# Substitutions in a minibinder against a Psychrobacter winged helix-turn-helix protein

The target is a winged helix-turn-helix domain-containing protein from Psychrobacter.

Target sequence: MNTTQPKQNYKQIIHNHMLGGKTISTMEAFTQYGITCFLQRISELRATGVIIQDETVKQNGKRFKRYWIDKQANDLSDEVTL

Starting binder sequence: SMSPREQFRYMNRHARRELRRLRRELRRNPGDAAAIRDKMRLTRDTRNQLMNELMAPAPAEMAGAEAEMADDEDD

Structure prediction before any mutation:
């Protein structure tokens, strides 16, 4: 039965992935985490003030966007601040 | 892990379900129409990005399948 298990917090999963210094794409979010509404989650994160960079890249003849957090532009590494 | 075909079906079902939910939300909340329509656009964009990454560059048969998916009666 579907519950409020960790998979329901996709926004936090995507945020933590990028905070670890990694980029993420729509396909990676889907294959690694099962996330199907990736762009909604990115939009939600940006709405909370997280500065997320993106870039269109070509790889293996495919064109897609890659997202990441610029750590200098964000203080969200201190998100546990009171 | 899912095959590419299973991934494609799974993603399309979830996108279709989310769009139906958002259309209902739009009818119930006309004051939030701009935000809801933006979520619908983002849902479609996510689906389209995954389709492009899962598919070969020349999919004539996929064009036909997308036309049929748009034929939901109440939306």
């Amino acid at each position: 039965m579907n519950t409020t298990q960790p998979k329901q917090n996709y926004k936090q999963i995507i945020h933590n992935h990028m905070l670890g210094g990694k980029t993420i794409s729509t396909m990676e979010a889907f294959t690694q985490y099962g996330i199907t509404c990736f762009l909604q989650r990115i939009s939600e994160l940006r709405a909370t003030g997280v500065i997320i960079q993106d870039e269109t890249v070509k790889q293996n003849g495919k064109r897609f966007k890659r997202y990441w957090i610029d750590k200098q532009a964000n203080d969200l590494s201190d998100e546990v601040t009171l | 892990s899912m095959s590419p075909r299973e991934q494609f079906r799974y993603m399309n079902r979830h996108a279709r379900r989310e769009l139906r939910r958002l259309r209902r939300e739009l009818r119930r909340n006309p004051g939030d129409a701009a935000a809801i329509r933006d979520k619908m656009r983002l849902t479609r964009d996510t689906r389209n990005q995954l389709m492009n990454e899962l598919m070969a560059p020349a999919p004539a048969e996929m064009a036909g399948a997308e036309a049929e998916m748009a034929d939901d009666e109440d939306d």

All structures and binding outcomes here are computational predictions, not measurements.

## The binder's helices against target M27, F30 and Q40

What do L42R and E53I do to the starting binder?

Together they are predicted to impair binding. Binder L42 rests against target L39 and Q40; arginine keeps those contacts and adds hydrogen bonds to target Q40 and S43. Binder I53 still meets target M27, and its backbone bonds to target K62. However, the binder shifts, and its E18 and T43 lose their hydrogen bonds to target Q40, which may outweigh the gains.

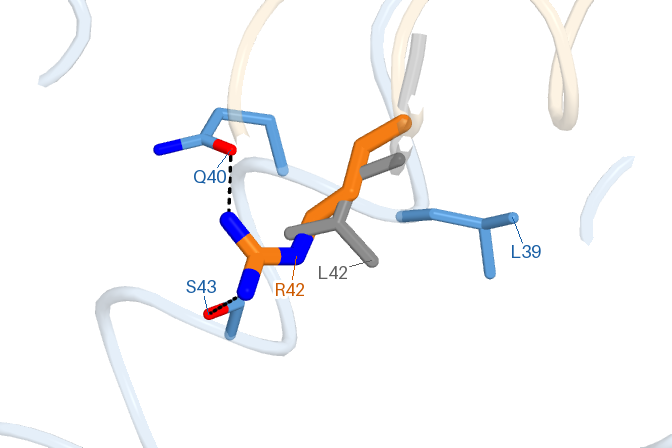
Binder L42R beside target L39, Q40 and S43, with the old side chain gray, the new one orange and target residues blue. The close-ups each come from a single predicted structure, whose polar contacts are dashed; the discussion ignores those that don't recur across predictions.

How does the binder respond to M11L and E18R in its first helix?

Predicted affinity falls sharply. Originally, binder M11 lies against target F30, while binder E18 touches target C37 and hydrogen-bonds to target Q40. The variant cannot be placed reliably, so its contacts are unknown and neither substitution can be singled out.

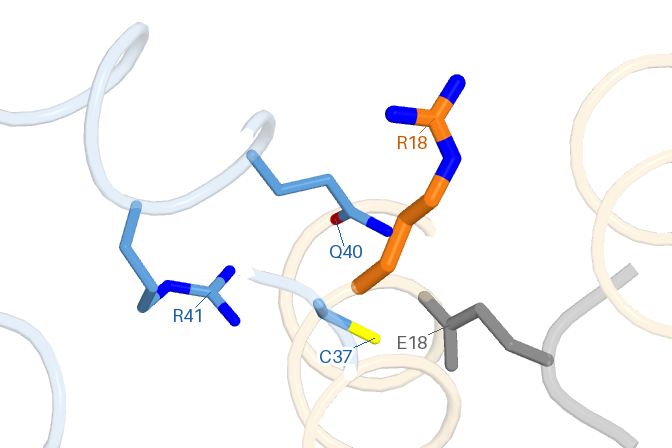
Binder E18R, overlaid on the earlier pose, near target C37, Q40 and R41.

Does shortening an acidic side chain through E53D matter?

Predicted affinity is essentially unchanged, and the starting design remains the running best. Aspartate keeps the charge and the contact with target M27. Its backbone gains a hydrogen bond to target K62, and binder T46 reaches target F38, without evident benefit.

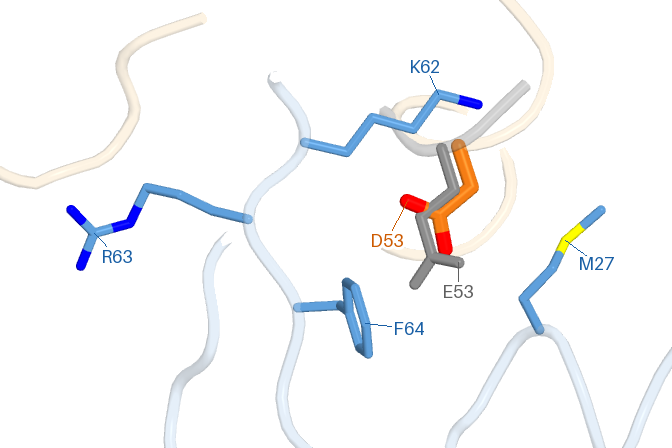
Binder E53D among target M27, K62, R63 and F64.

What follows from pairing H14E with L50F?

This step is predicted to improve binding, and both substitutions enter the running best. Binder E14 sits against target T36, as histidine did. Binder F50 keeps leucine's contacts with target T26, M27 and F30 and adds a backbone hydrogen bond to T26. Nearby, binder E53 gains a bond to target S25, while binder Q49 loses its bond to target T26. The aromatic ring may fill this largely nonpolar patch better, although its effect cannot be separated from that of H14E.

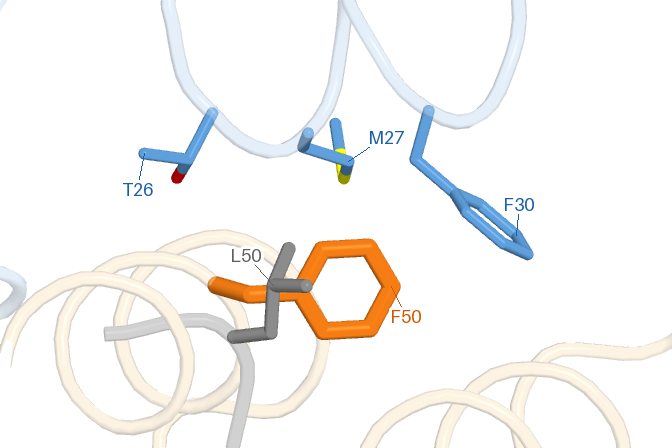
Binder L50F with target T26, M27 and F30.

What happens with L42D and M55A in the second helix?

Predicted affinity rises, and the pair is carried forward. Binder D42 retains leucine's contacts with target L39 and Q40 and adds a hydrogen bond to target S43. Binder M55 only grazed target K62, and alanine makes no lasting contact here. Binder Q49 also gains contacts with target F64 and K65, though binder T46 stops packing against target L39. Aspartate may suit this spot because it bonds to the serine without arginine's bulk, but M55A could also contribute.

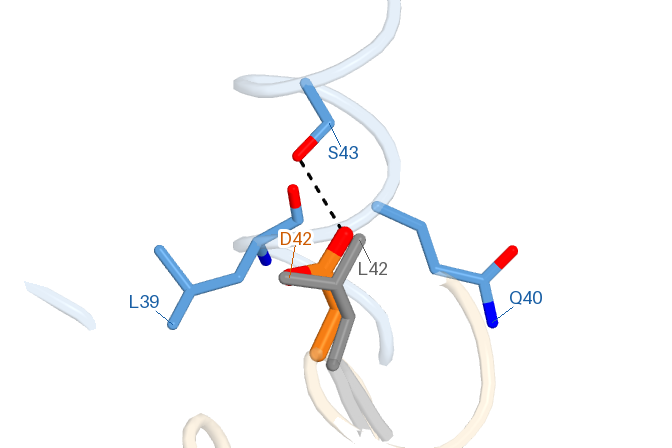
Binder L42D next to target L39, Q40 and S43.

## The target's T36 loop and K62 strand

How does F8Y fare alongside E18R?

The combination is predicted to impair binding severely and is dropped. Neither aromatic residue at binder position 8 steadily touches the target. Binder R18 gives up glutamate's contacts with target C37 and Q40 and merely brushes target G34 and T36. The binder moves, and its T43 loses the bond to target Q40. Both steps containing E18R fare badly, suggesting that glutamate matters here, though neither tests it alone.

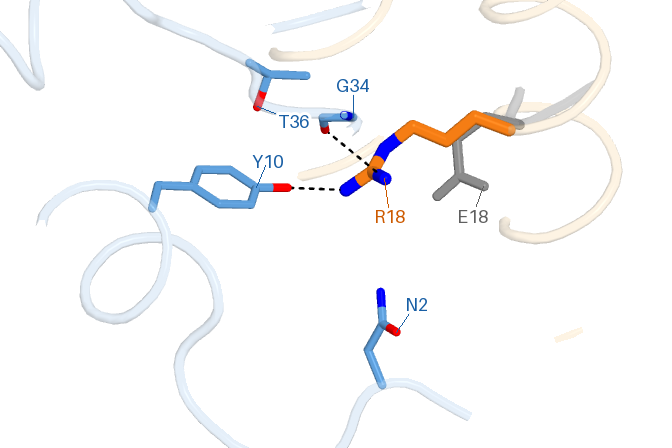
Binder E18R near target N2, Y10, G34 and T36, with the old binder overlaid on the new pose.

What is the effect of Y10L with D45F?

Predicted affinity falls steeply, so neither is kept. In the running best, binder Y10 lies across target F30 and T36, while binder D45 hardly reaches target L39. No trustworthy arrangement emerges for the variant, leaving the loss of tyrosine's aromatic packing only a possible cause.

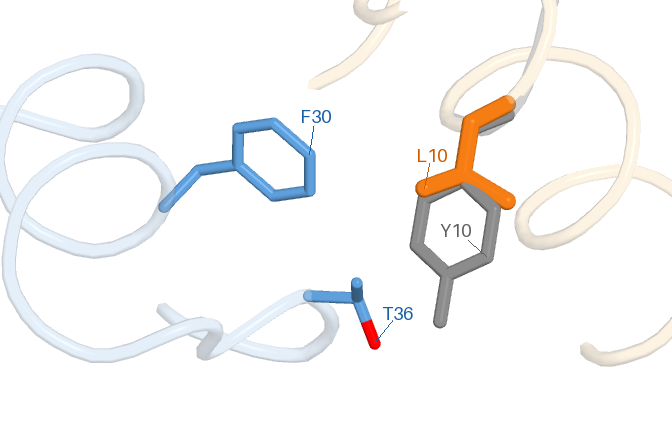
Binder Y10L, superimposed on the earlier pose, beside target F30 and T36.

What does exchanging an amide for an acid in N52D do?

On its own, it is predicted to impair binding, and asparagine stays. Binder N52 rests on target K62 and hydrogen-bonds to the backbone of target R63, whereas aspartate scarcely touches either. Binder A56 also loses contact with target Q59. An acid might look attractive beside basic residues, but aspartate lacks the amide's hydrogen-bond donor, which that backbone may require.

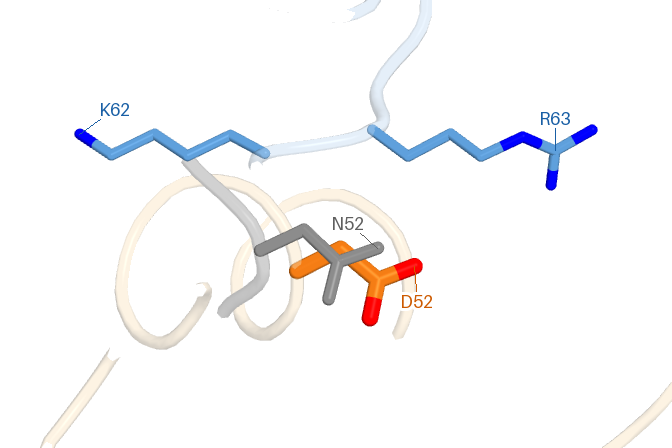
Binder N52D with target K62 and R63.

## Around target L39 and Q40

Where do K39E and T43V take the design?

They bring a large fall in predicted affinity and are discarded. Binder K39 leans on target Q40; glutamate loses that contact and puts a negative charge near target E44. Binder V43 still touches target Q40 but has no hydroxyl to make threonine's hydrogen bond. Both repulsion and the missing bond plausibly contribute.

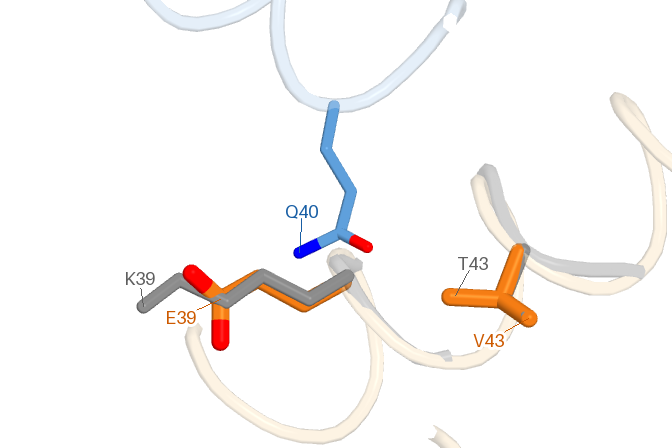
Binder K39E and T43V beside target Q40.

And if T43V is paired with K39W?

This step is also predicted to impair binding greatly, leaving the running best intact. Binder W39 contacts target Q40 and E44, but the binder shifts, its V43 only skims target Q40, and its E18 no longer bonds to that glutamine. A large loss even without the charge clash points toward the shared T43V, although losing lysine is also common to both steps.

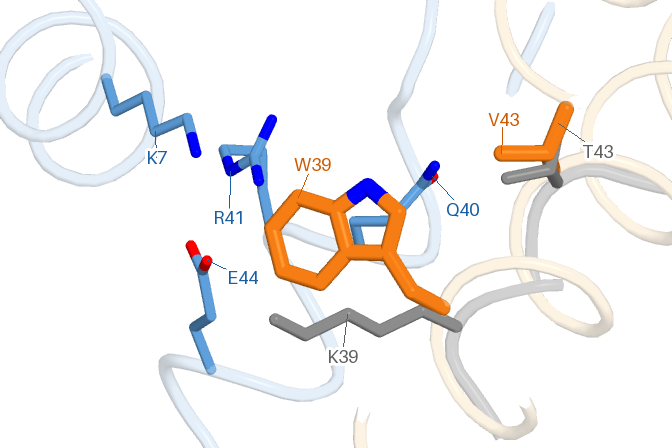
Binder K39W and T43V among target K7, Q40, R41 and E44.

What if E14H and D42L restore the starting residues at those positions?

Predicted affinity falls a long way, so binder E14 and D42 remain. Histidine keeps the contact with target T36 and adds a hydrogen bond to it. Leucine still meets target L39 and Q40 but cannot bond to S43, and binder E18 and T43 lose their bonds to target Q40. Since binder F50 and A55 are still present, at least one of the acids appears important in its own right.

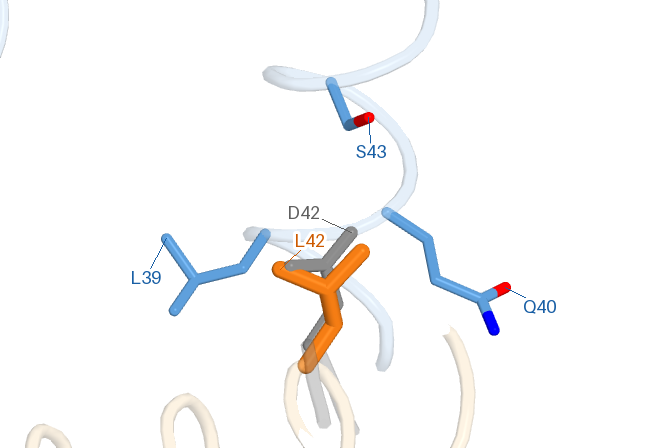
Binder D42L against target L39, Q40 and S43.

How do T46M and L54I affect the complex?

They are predicted to impair binding heavily and are not retained. Binder T46 fits against target T26 and F38 and hydrogen-bonds to the backbone of target L39, while binder L54 touches target M27. Methionine is longer and lacks the hydroxyl, so it may fit poorly, but the variant's placement is too uncertain to show this.

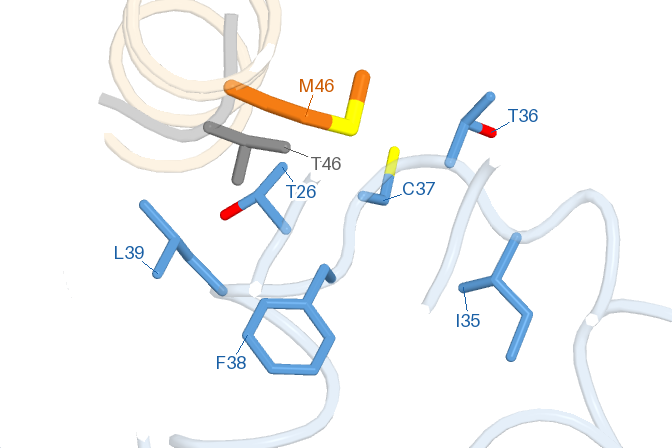
Binder T46M with target T26, I35, T36, C37, F38 and L39.

## The rim and centre of the interface

What comes of P57I, at the end of the binder's second helix?

Predicted affinity rises, and this variant becomes the running best. Proline makes only a glancing contact with target N60, whereas isoleucine settles against target M27. The backbone of binder A56 gains a hydrogen bond to target Q59, though binder Y10 leaves target T36. This lone substitution earns the credit, probably by extending the nonpolar cover over target M27 and perhaps by lifting proline's backbone constraint.

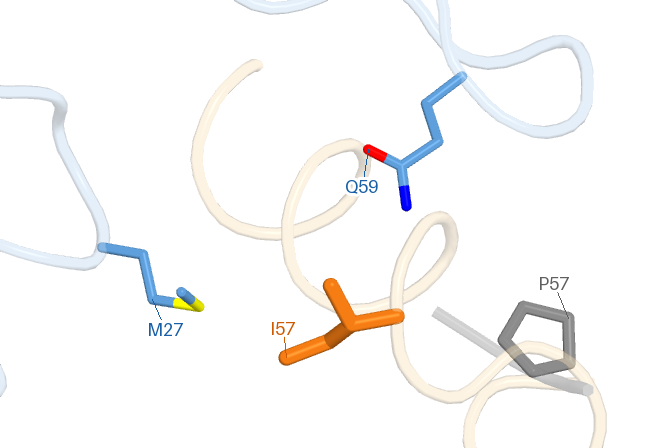
Binder P57I near target M27 and Q59, with the old binder superimposed on the new pose.

What changes with R21E and E66W?

The pair is predicted to impair binding and is set aside. Binder R21 sits near the similarly charged target K7, and binder E66 brushes target K62. Neither replacement holds a steady contact, and binder M11 loses its packing against target F30. Removing the apparent repulsion might be expected to help, so the local contacts do not explain this result well.

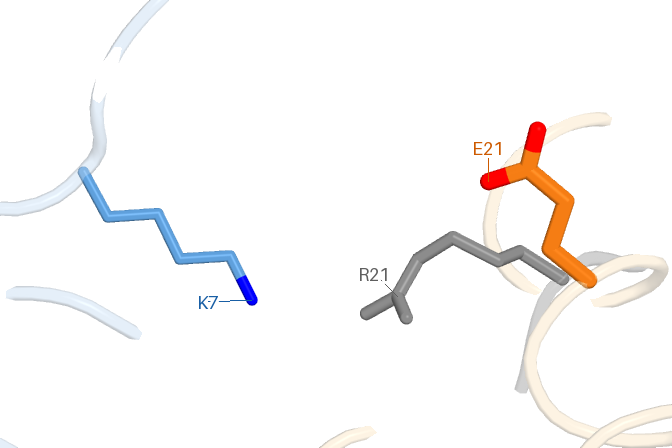
Binder R21E and target K7.

How do E14D and T46V compare with the running best?

Predicted affinity falls, and neither is adopted. Binder D14 stays against target T36 and adds a hydrogen bond to it. Binder V46 touches target T26 and L39 but loses threonine's contact with target F38 and its bond to the L39 backbone. Binder A56 also loses its bond to target Q59. Valine resembles threonine in shape, making the missing hydroxyl a plausible cause, though E14D may share responsibility.

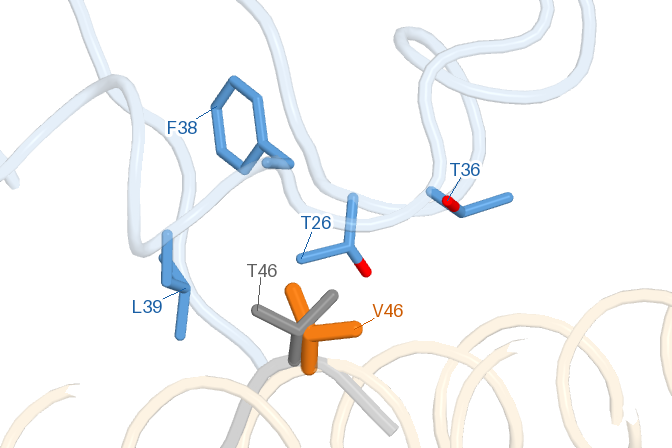
Binder T46V among target T26, T36, F38 and L39.

What results from combining D42S and D45Y?

Predicted affinity falls markedly, and the running best stands. Serine has only a faint hold on target L39 and Q40 and lacks aspartate's bond to target S43. Binder Y45 packs against target L39 more fully than aspartate did, but binder M11, K39 and Q49 lose packing against target F30, Q40 and K65, respectively. Serine may be too short, or tyrosine's bulk may disturb the wider fit.

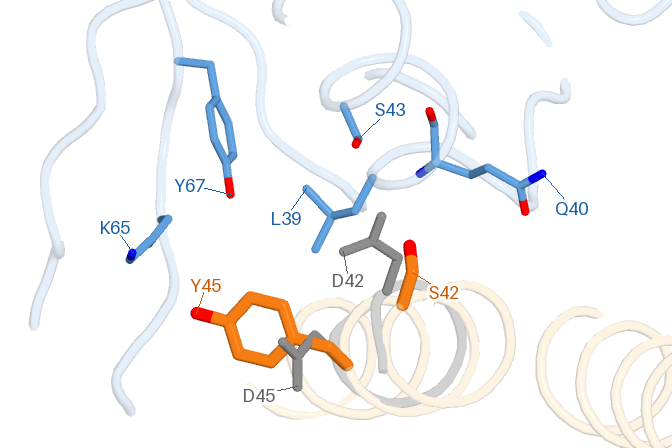
Binder D42S and D45Y with target L39, Q40, S43, K65 and Y67.

## The whole interface

The best design carries H14E, L42D, L50F, M55A and P57I. Its predicted affinity is far above that of the starting binder, and its interface is modelled with confidence.

Final binder sequence: SMSPREQFRYMNREARRELRRLRRELRRNPGDAAAIRDKMRDTRDTRNQFMNELAAIAPAEMAGAEAEMADDEDD

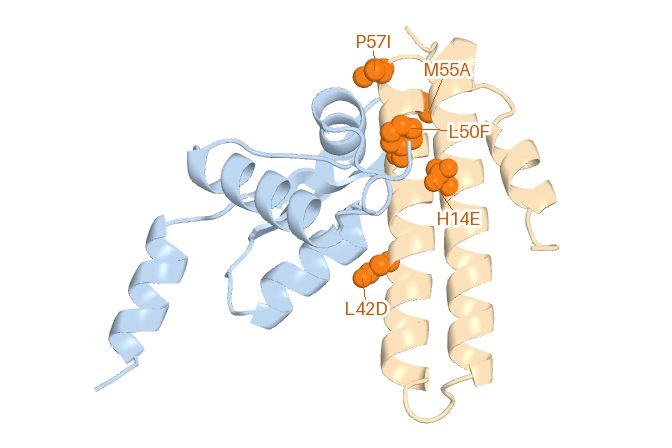
The final complex, with the target pale blue, the binder pale orange and side chains that differ from the start as orange spheres.

The predictions favor nonpolar cover over target T26, M27 and F30, supplied by aromatic binder Y10 and F50 and aliphatic M11, L54 and I57. Of the retained substitutions, only P57I is tested alone.

Around target L39, Q40 and S43, they favor polar side chains: binder E18 and T43 bonding to the glutamine, D42 to the serine, and T46 to the leucine's backbone. Binder K39 lies beside these, and binder E14 rests on target T36. Along the target's K62 to Y67 strand, the neutral amides of binder Q49 and N52 supply hydrogen bonds.

The predictions disfavor aspartate at binder position 52. On the less certain evidence of paired substitutions, they also disfavor arginine at binder position 18, replacing binder D42, and removing the hydroxyl of binder T43 or T46. A new local contact is a poor trade when it comes with the loss of existing hydrogen bonds to target Q40.